Biochemist: The target is a DUF6894 domain-containing protein from Alphaproteobacteria: MPYYSFDLVVGEEFKNQGGIILEDIEVASDRADQLACELSQVKPELQQRGCAVRVTDRDQNEVYRTPLDPVPAWQR

The starting binder is a nanobody, numbered sequentially rather than by an antibody scheme: QVQLQESGGGLVQPGGSLRLSCAASGSLFGIKSMGWYRQTPGNQRELVATIFNTGYTNYADSLKGRFTISRENAENTVYLQMNSLKPEDTAIYYCKYRTLDYGREIYEYWGQGTQVTVSS

Here is the predicted structure of the unmutated complex.
């Protein structure tokens, strides 16, 4: 089963949130969405700063990214 | 209500190619990923390929190099280019779109399926 790593993105900095073995990329993307929601709630100072959670695979390719402030692009 | 419609399936000889298309008949908001799945009778649907909102693509291991997923930038249309087809690729192919709303809820939309038959 593939390994995924999760980073909190603040500007150009990446703050590792840990990694885990998950069934596939769709599961990893769902986990990233949950983590973004949790970080926004636990650390409200990160809201409205363009922060995101990104998912990387074992080769450090960015496979998914989700903002802490979830505003769909078509609505902006 | 949004409907997804696949096209491009059919009968093809081993070694041949097909290009599947999937288009939405309505407005979709917050598209997170678009993908293709396939299913044979008596089995679960299996992931074939996914393309994410970042542009990253993911493929089932056994299909890398033969299948290519892509999307049209100005439209919510996803494609699957299938090359070097084998009889074991025979299945119903489904497109799936996944969206994420403000409440962090994921919604999934499935197409009706298109039959791909690779005759030996």
């Amino acid at each position: 089963m593939p390994y995924y790593s999760f980073d909190l993105v603040v500007g150009e900095e990446f703050k590792n949130q840990g990694g885990i073995i998950l069934e596939d990329i769709e599961v990893a993307s769902d986990r990233a969405d949950q983590l973004a929601c949790e970080l926004s709630q636990v650390k409200p100072e990160l809201q409205q700063r363009g922060c995101a959670v990104r998912v990387t695979d074992r080769d450090q390719n960015e496979v998914y990214r989700t903002p802490l402030d979830p505003v769909p692009a078509w609505q902006r | 209500q949004v409907q997804l419609q696949e096209s491009g399936g059919g009968l093809v000889q081993p070694g041949g190619s097909l290009r599947l298309s999937c288009a939405a008949s309505g407005s979709l908001f917050g598209i997170k990923s678009m993908g293709w799945y396939r299913q044979t009778p008596g089995n679960q649907r299996e992931l074939v390929a996914t393309i994410f909102n970042t542009g990253y693509t993911n493929y089932a291991d056994s299909l890398k190099g033969r299948f290519t997923i892509s999307r049209e930038n100005a439209e919510n249309t996803v494609y699957l280019q299938m090359n070097s087809l084998k009889p074991e690729d025979t299945a119903i192919y489904y497109c799936k779109y996944r969206t994420l709303d403000y409440g962090r809820e994921i919604y999934e939309y499935w197409g009706q399926g298109t039959q791909v038959t690779v005759s030996s």

Where does it sit?

Structural biologist: It covers the target's acidic helix bearing E26, D30 and D33, the strand from V63 to P67, and the proline-rich loop beyond. All structures and binding effects here are predicted, not measured.

Biochemist: What does E to D at nanobody position 108 do?

Structural biologist: E108, in CDR3, has no lasting contact with the target. The variant ranks about level with the start, which remains our reference, the best design so far. D108 finds no steady partner either.

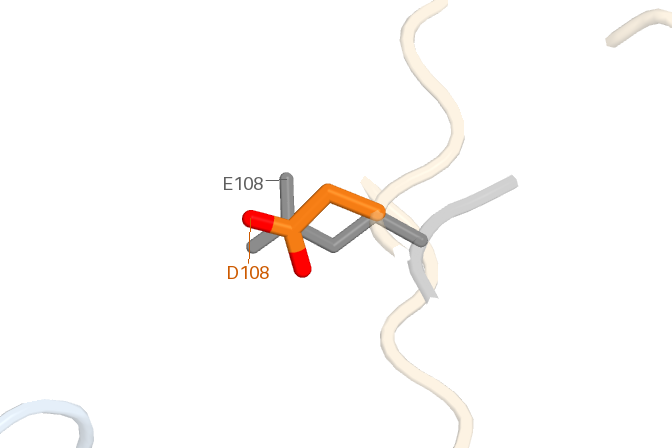
E to D at position 108, with the old side chain gray, the new one orange, and no target residues, otherwise blue, near enough to draw. Here and below, any dashes link polar atoms that lie close in one sampled model; the text goes by what most predictions agree on, which may be fewer bonds.

Biochemist: And K to N at position 96?

Structural biologist: K96, in CDR3, forms a salt bridge with target E26. The substitution is predicted to boost binding and gives a new reference. N96 makes no steady contact, and nanobody Y37 also loses its hydrogen bond to target E26, but nanobody F29 now rests against target V71 and P72. The benefit may therefore be indirect.

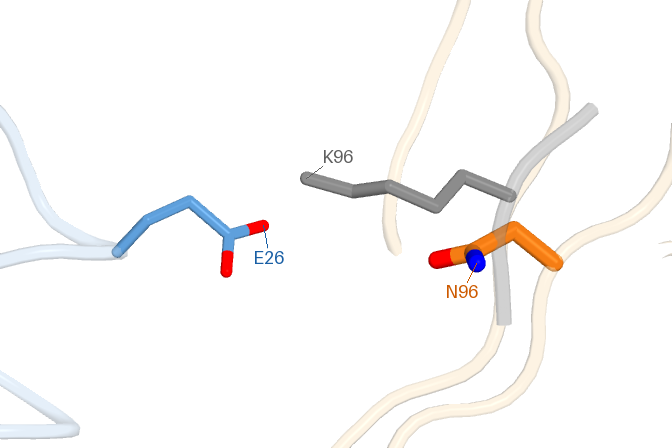
K to N at position 96, with target E26.

Biochemist: What about N to L at position 53?

Structural biologist: N53, in CDR2, lies against target Y64 and hydrogen-bonds to the backbone of target R65. This variant ranks far worse and cannot be placed reliably. Leucine is similar in size, but its side chain cannot hydrogen-bond, which may be the problem.

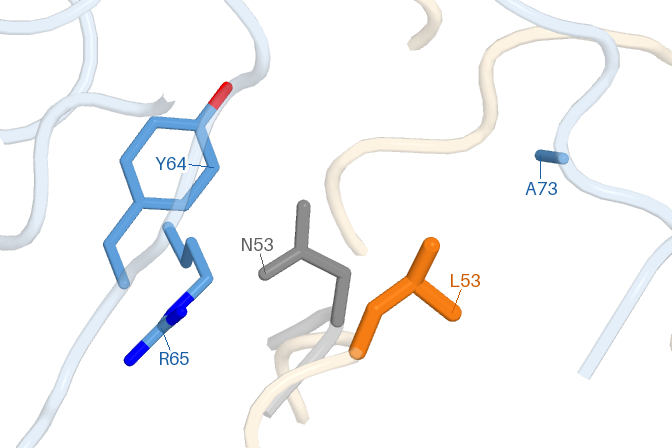
N to L at position 53, overlaid on the reference pose, with target Y64, R65 and A73.

Biochemist: N to Y at position 58?

Structural biologist: N58, in CDR2, touches target I25. Predicted binding diminishes sharply, and no dependable pose emerges. Perhaps the ring is too bulky here.

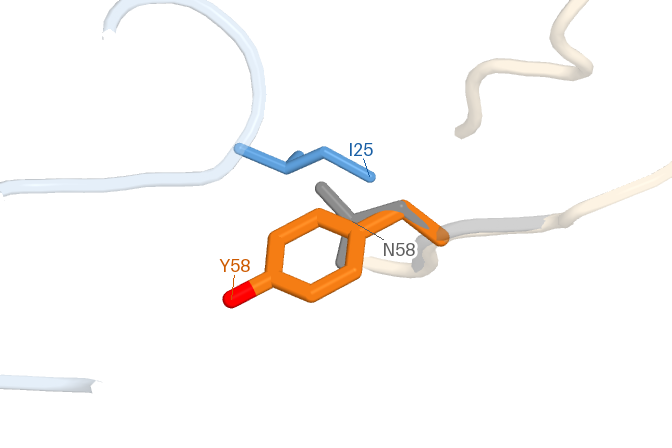
N to Y at position 58, overlaid on the reference pose, with target I25.

Biochemist: Suppose we combine F to P at position 29, T to S at 54 and R to Q at 104?

Structural biologist: F29, in CDR1, contacts target V71 and P72. T54, in CDR2, lies along target E62 to Y64, hydrogen-bonding to the E62 and V63 backbone. R104, in CDR3, grazes target P70. The combination ranks worse. P29 only brushes target W74, Q104 only brushes target C37, and S54 lets go of target E62. Nanobody K32 also loses its hydrogen bond to target Y64. No single substitution can be blamed.

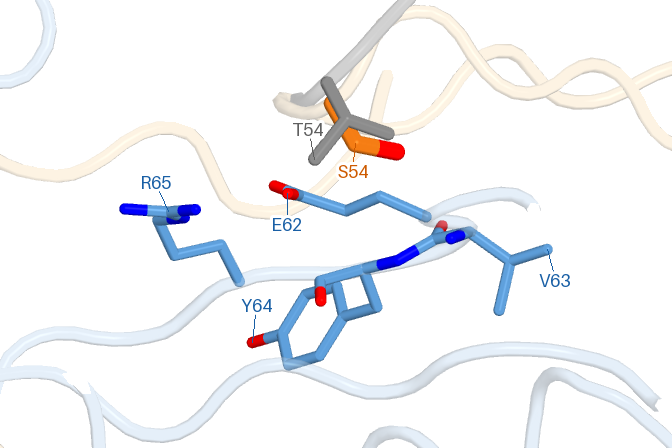
T to S at position 54, with target E62 to R65.

Biochemist: How does L to Q at position 100 fare?

Structural biologist: L100, in CDR3, leans on target D33. The substitution is predicted to diminish binding. Glutamine merely skims target D33, Y64 and T66, suggesting that a branched nonpolar side chain fills this space better.

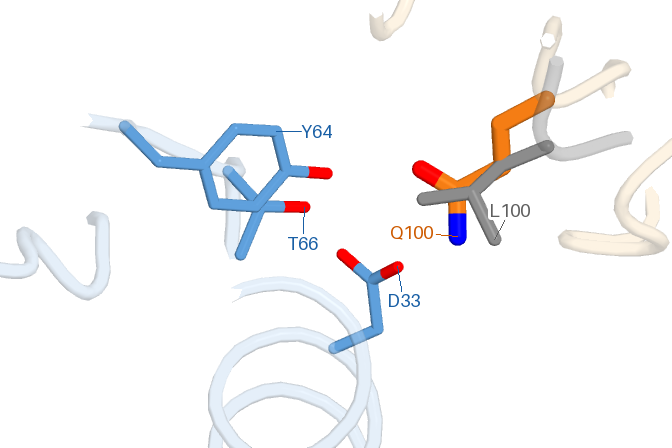
L to Q at position 100, with target D33, Y64 and T66.

Biochemist: And E to D at position 108, now alongside N96?

Structural biologist: E108 still has no stable partner on the target. The ranking is essentially unchanged, so the reference stands. D108 stays unengaged, although nanobody F29 loses contact with target V71.

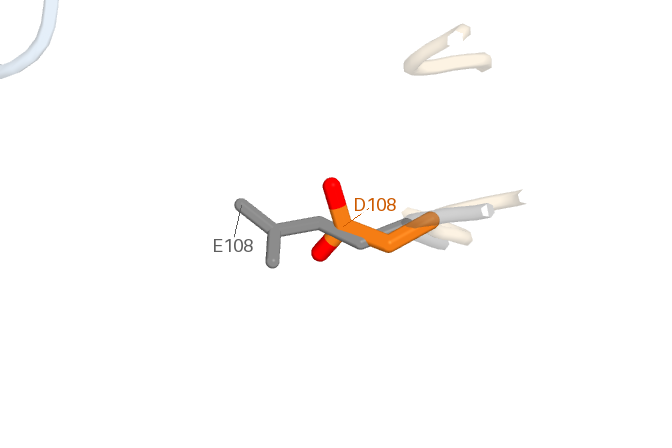
E to D at position 108, with no target residue near enough to draw.

Biochemist: What about T to M at position 50?

Structural biologist: T50, in CDR2, just reaches target E26. Methionine ranks worse. The nanobody adopts a different pose, with M50 grazing target L68, so a long nonpolar side chain may suit the original acidic surroundings poorly.

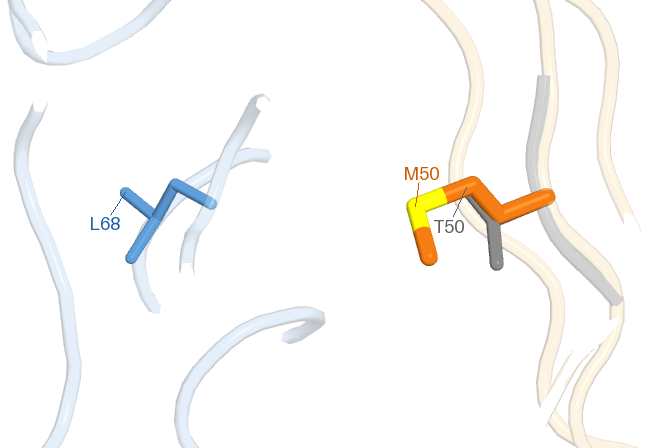
T to M at position 50, with the old binder overlaid on the new pose, beside target L68.

Biochemist: N to S at position 53?

Structural biologist: N53 holds target Y64 and the R65 backbone. Serine is predicted to diminish binding. The pose shifts, leaving S53 in faint contact with target D30. Nanobody F29 leaves target V71 and P72, and nanobody T54 loses its bond to target E62. Considering leucine too, this position seems to need both asparagine's reach and its polarity.

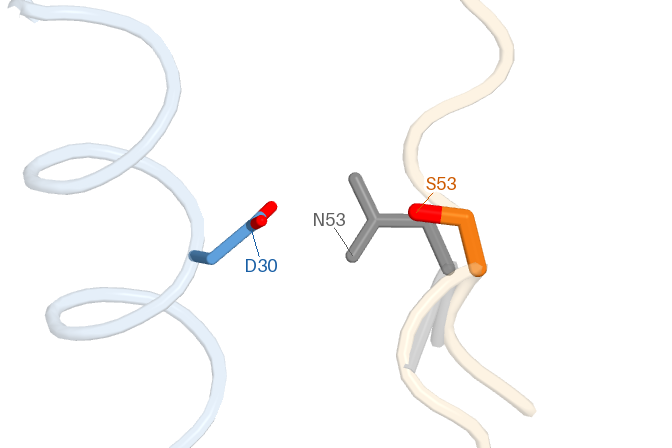
N to S at position 53, with the old binder overlaid on the new pose, beside target D30.

Biochemist: And L to I at position 100?

Structural biologist: L100 sits against target D33. Isoleucine ranks better and joins N96 in the reference. It keeps that contact, while nanobody Y102 gains one with target P72. Branching nearer the backbone may help position CDR3.

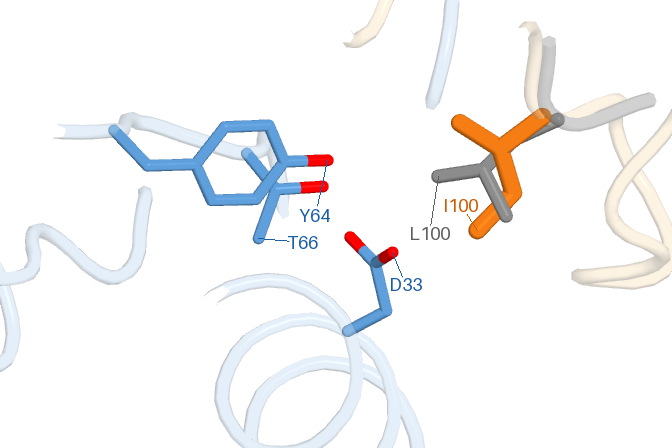
L to I at position 100, with target D33, Y64 and T66.

Biochemist: What happens with T to G at position 54?

Structural biologist: T54 packs along target E62 to Y64 and bonds to the backbone there. The variant ranks far worse. Glycine only grazes target E62, and nanobody Y56 loses target N61, though nanobody F52 gains target Y64. Threonine's hydroxyl and methyl probably anchor CDR2 to the strand.

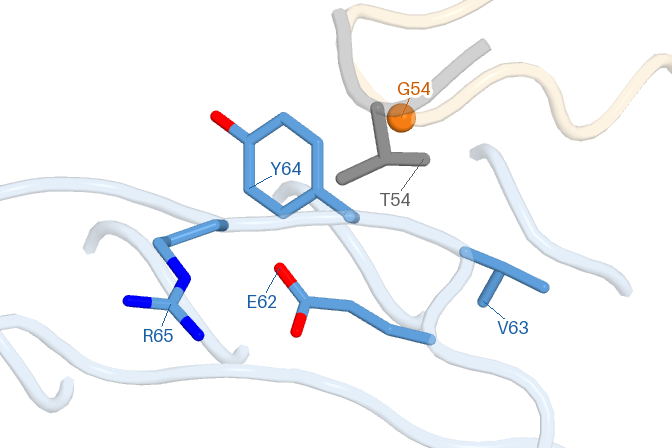
T to G at position 54, with target E62 to R65.

Biochemist: K to L at position 32?

Structural biologist: K32, in CDR1, forms salt bridges with target D30 and D33 and hydrogen-bonds to target S29 and Y64. Leucine is predicted to diminish binding greatly, leaving no trustworthy pose. Losing the charged amine behind those bonds is the likely cause.

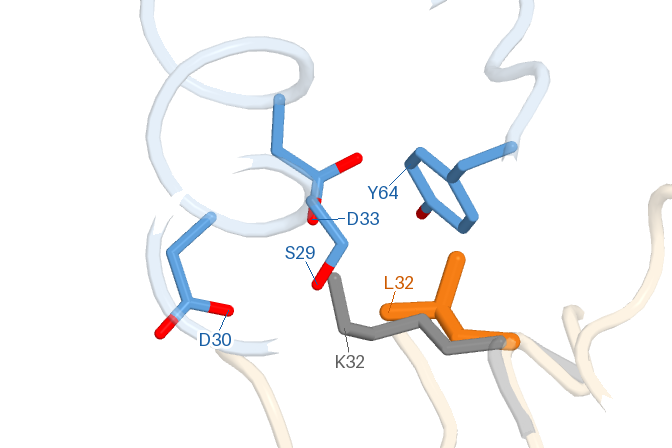
K to L at position 32, overlaid on the reference pose, with target S29, D30, D33 and Y64.

Biochemist: What about K to G at position 32, T to R at 54 and I to V at 106 together?

Structural biologist: K32 pairs with target D30 and D33, T54 holds the target strand, and I106, in CDR3, touches target D30. This variant ranks far worse, with no reliable placement. It disturbs two apparently sensitive positions, so it says little about valine.

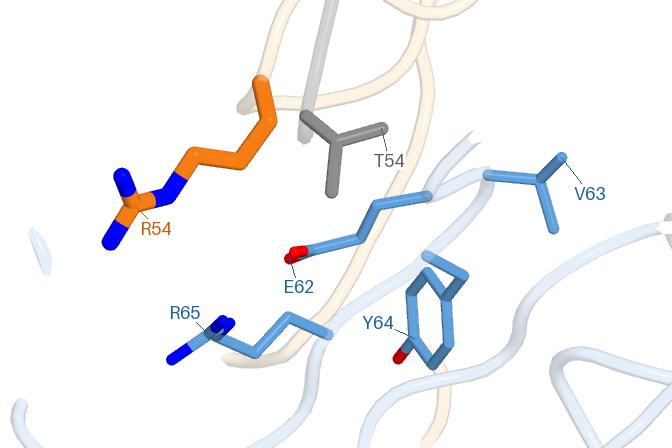
T to R at position 54, overlaid on the reference pose, with target E62 to R65.

Biochemist: And Y to D at position 56, I to F at 100 and Y to Q at 102?

Structural biologist: Y56, in CDR2, contacts target I25, N61 and V63. In CDR3, I100 meets target D33, and Y102 lies on target P70 and P72. Predicted binding diminishes steeply, and the pose is uncertain. Lost aromatic packing, crowding by phenylalanine or added negative charge could each contribute.

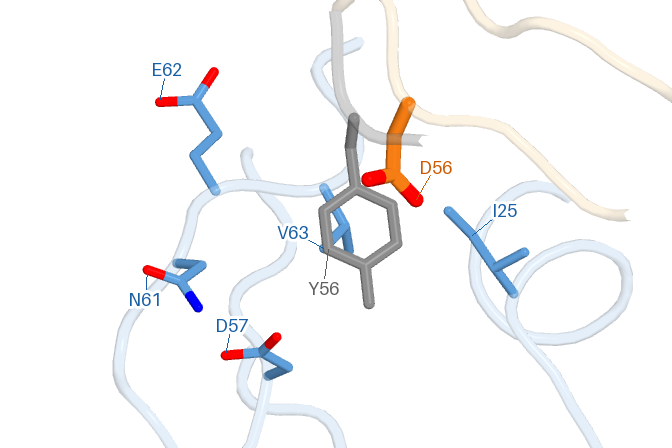
Y to D at position 56, with target I25, D57, N61, E62 and V63.

Biochemist: G to R at position 30?

Structural biologist: G30, in CDR1, hardly reaches target V71. Arginine is predicted to boost binding and enters the reference. It hydrogen-bonds to target T66 and rests on target P67, apparently spanning a gap that glycine leaves open. Elsewhere, nanobody S33 gains a hydrogen bond to target E26, and nanobody R104 trades its bond to target T66 for contact with target A36.

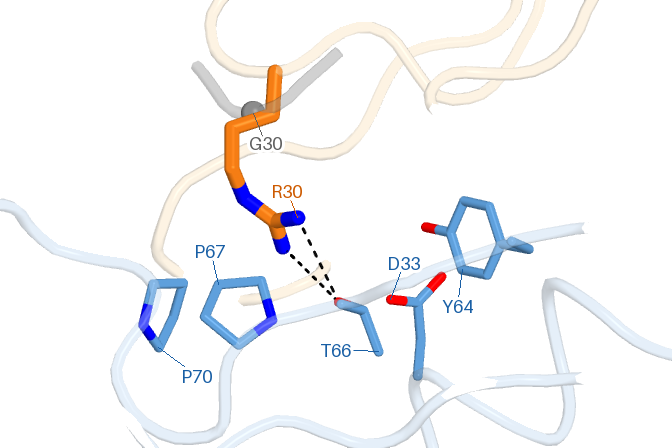
G to R at position 30, with target D33, Y64, T66, P67 and P70.

Biochemist: How about T to R at position 50, F to S at 52 and N to D at 58?

Structural biologist: All lie in CDR2. T50 grazes target E26, F52 covers target I25, E26 and V63, and N58 touches target I25. The variant ranks better and becomes the reference. R50 forms a salt bridge with target E26, S52 hydrogen-bonds to the target V63 backbone, and D58 only brushes target I25. Nanobody R30 also gains a salt bridge with target D33. Arginine supplies a charge that methionine lacks, which may help, but the credit belongs to the set.

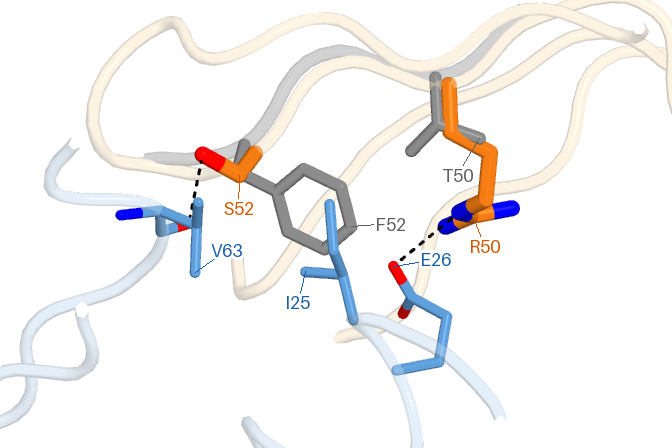
F to S at position 52 and T to R at position 50, with target I25, E26 and V63.

Biochemist: Which design is best overall?

Structural biologist: That one, carrying R30, R50, S52, D58, N96 and I100. It ranks far better than the start, with a confidently predicted interface: QVQLQESGGGLVQPGGSLRLSCAASGSLFRIKSMGWYRQTPGNQRELVARISNTGYTDYADSLKGRFTISRENAENTVYLQMNSLKPEDTAIYYCNYRTIDYGREIYEYWGQGTQVTVSS

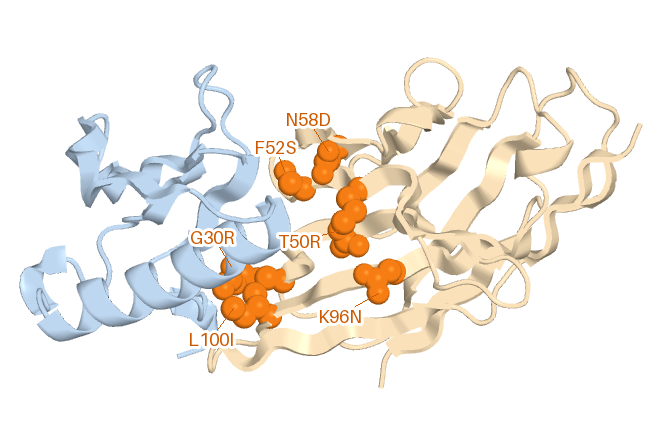
The final complex, with the target pale blue, the binder pale orange and side chains that differ from the start as orange spheres.

Biochemist: So what does this target want from a binder?

Structural biologist: The predictions favor positive side chains facing its acidic helix: nanobody K32, supported by arginines at 30, 50, 98 and 104. Placement matters, since asparagine outranks lysine at 96. Along the target strand, they favor compact polar residues that bond to the backbone, especially nanobody N53 and T54, joined by S52. Isoleucine at 100 and tyrosines at 56 and 102 supply packing, though neither tyrosine is changed alone. They disfavor removing the charge at 32, leucine or serine at 53, glycine at 54, methionine at 50, tyrosine at 58 and glutamine at 100.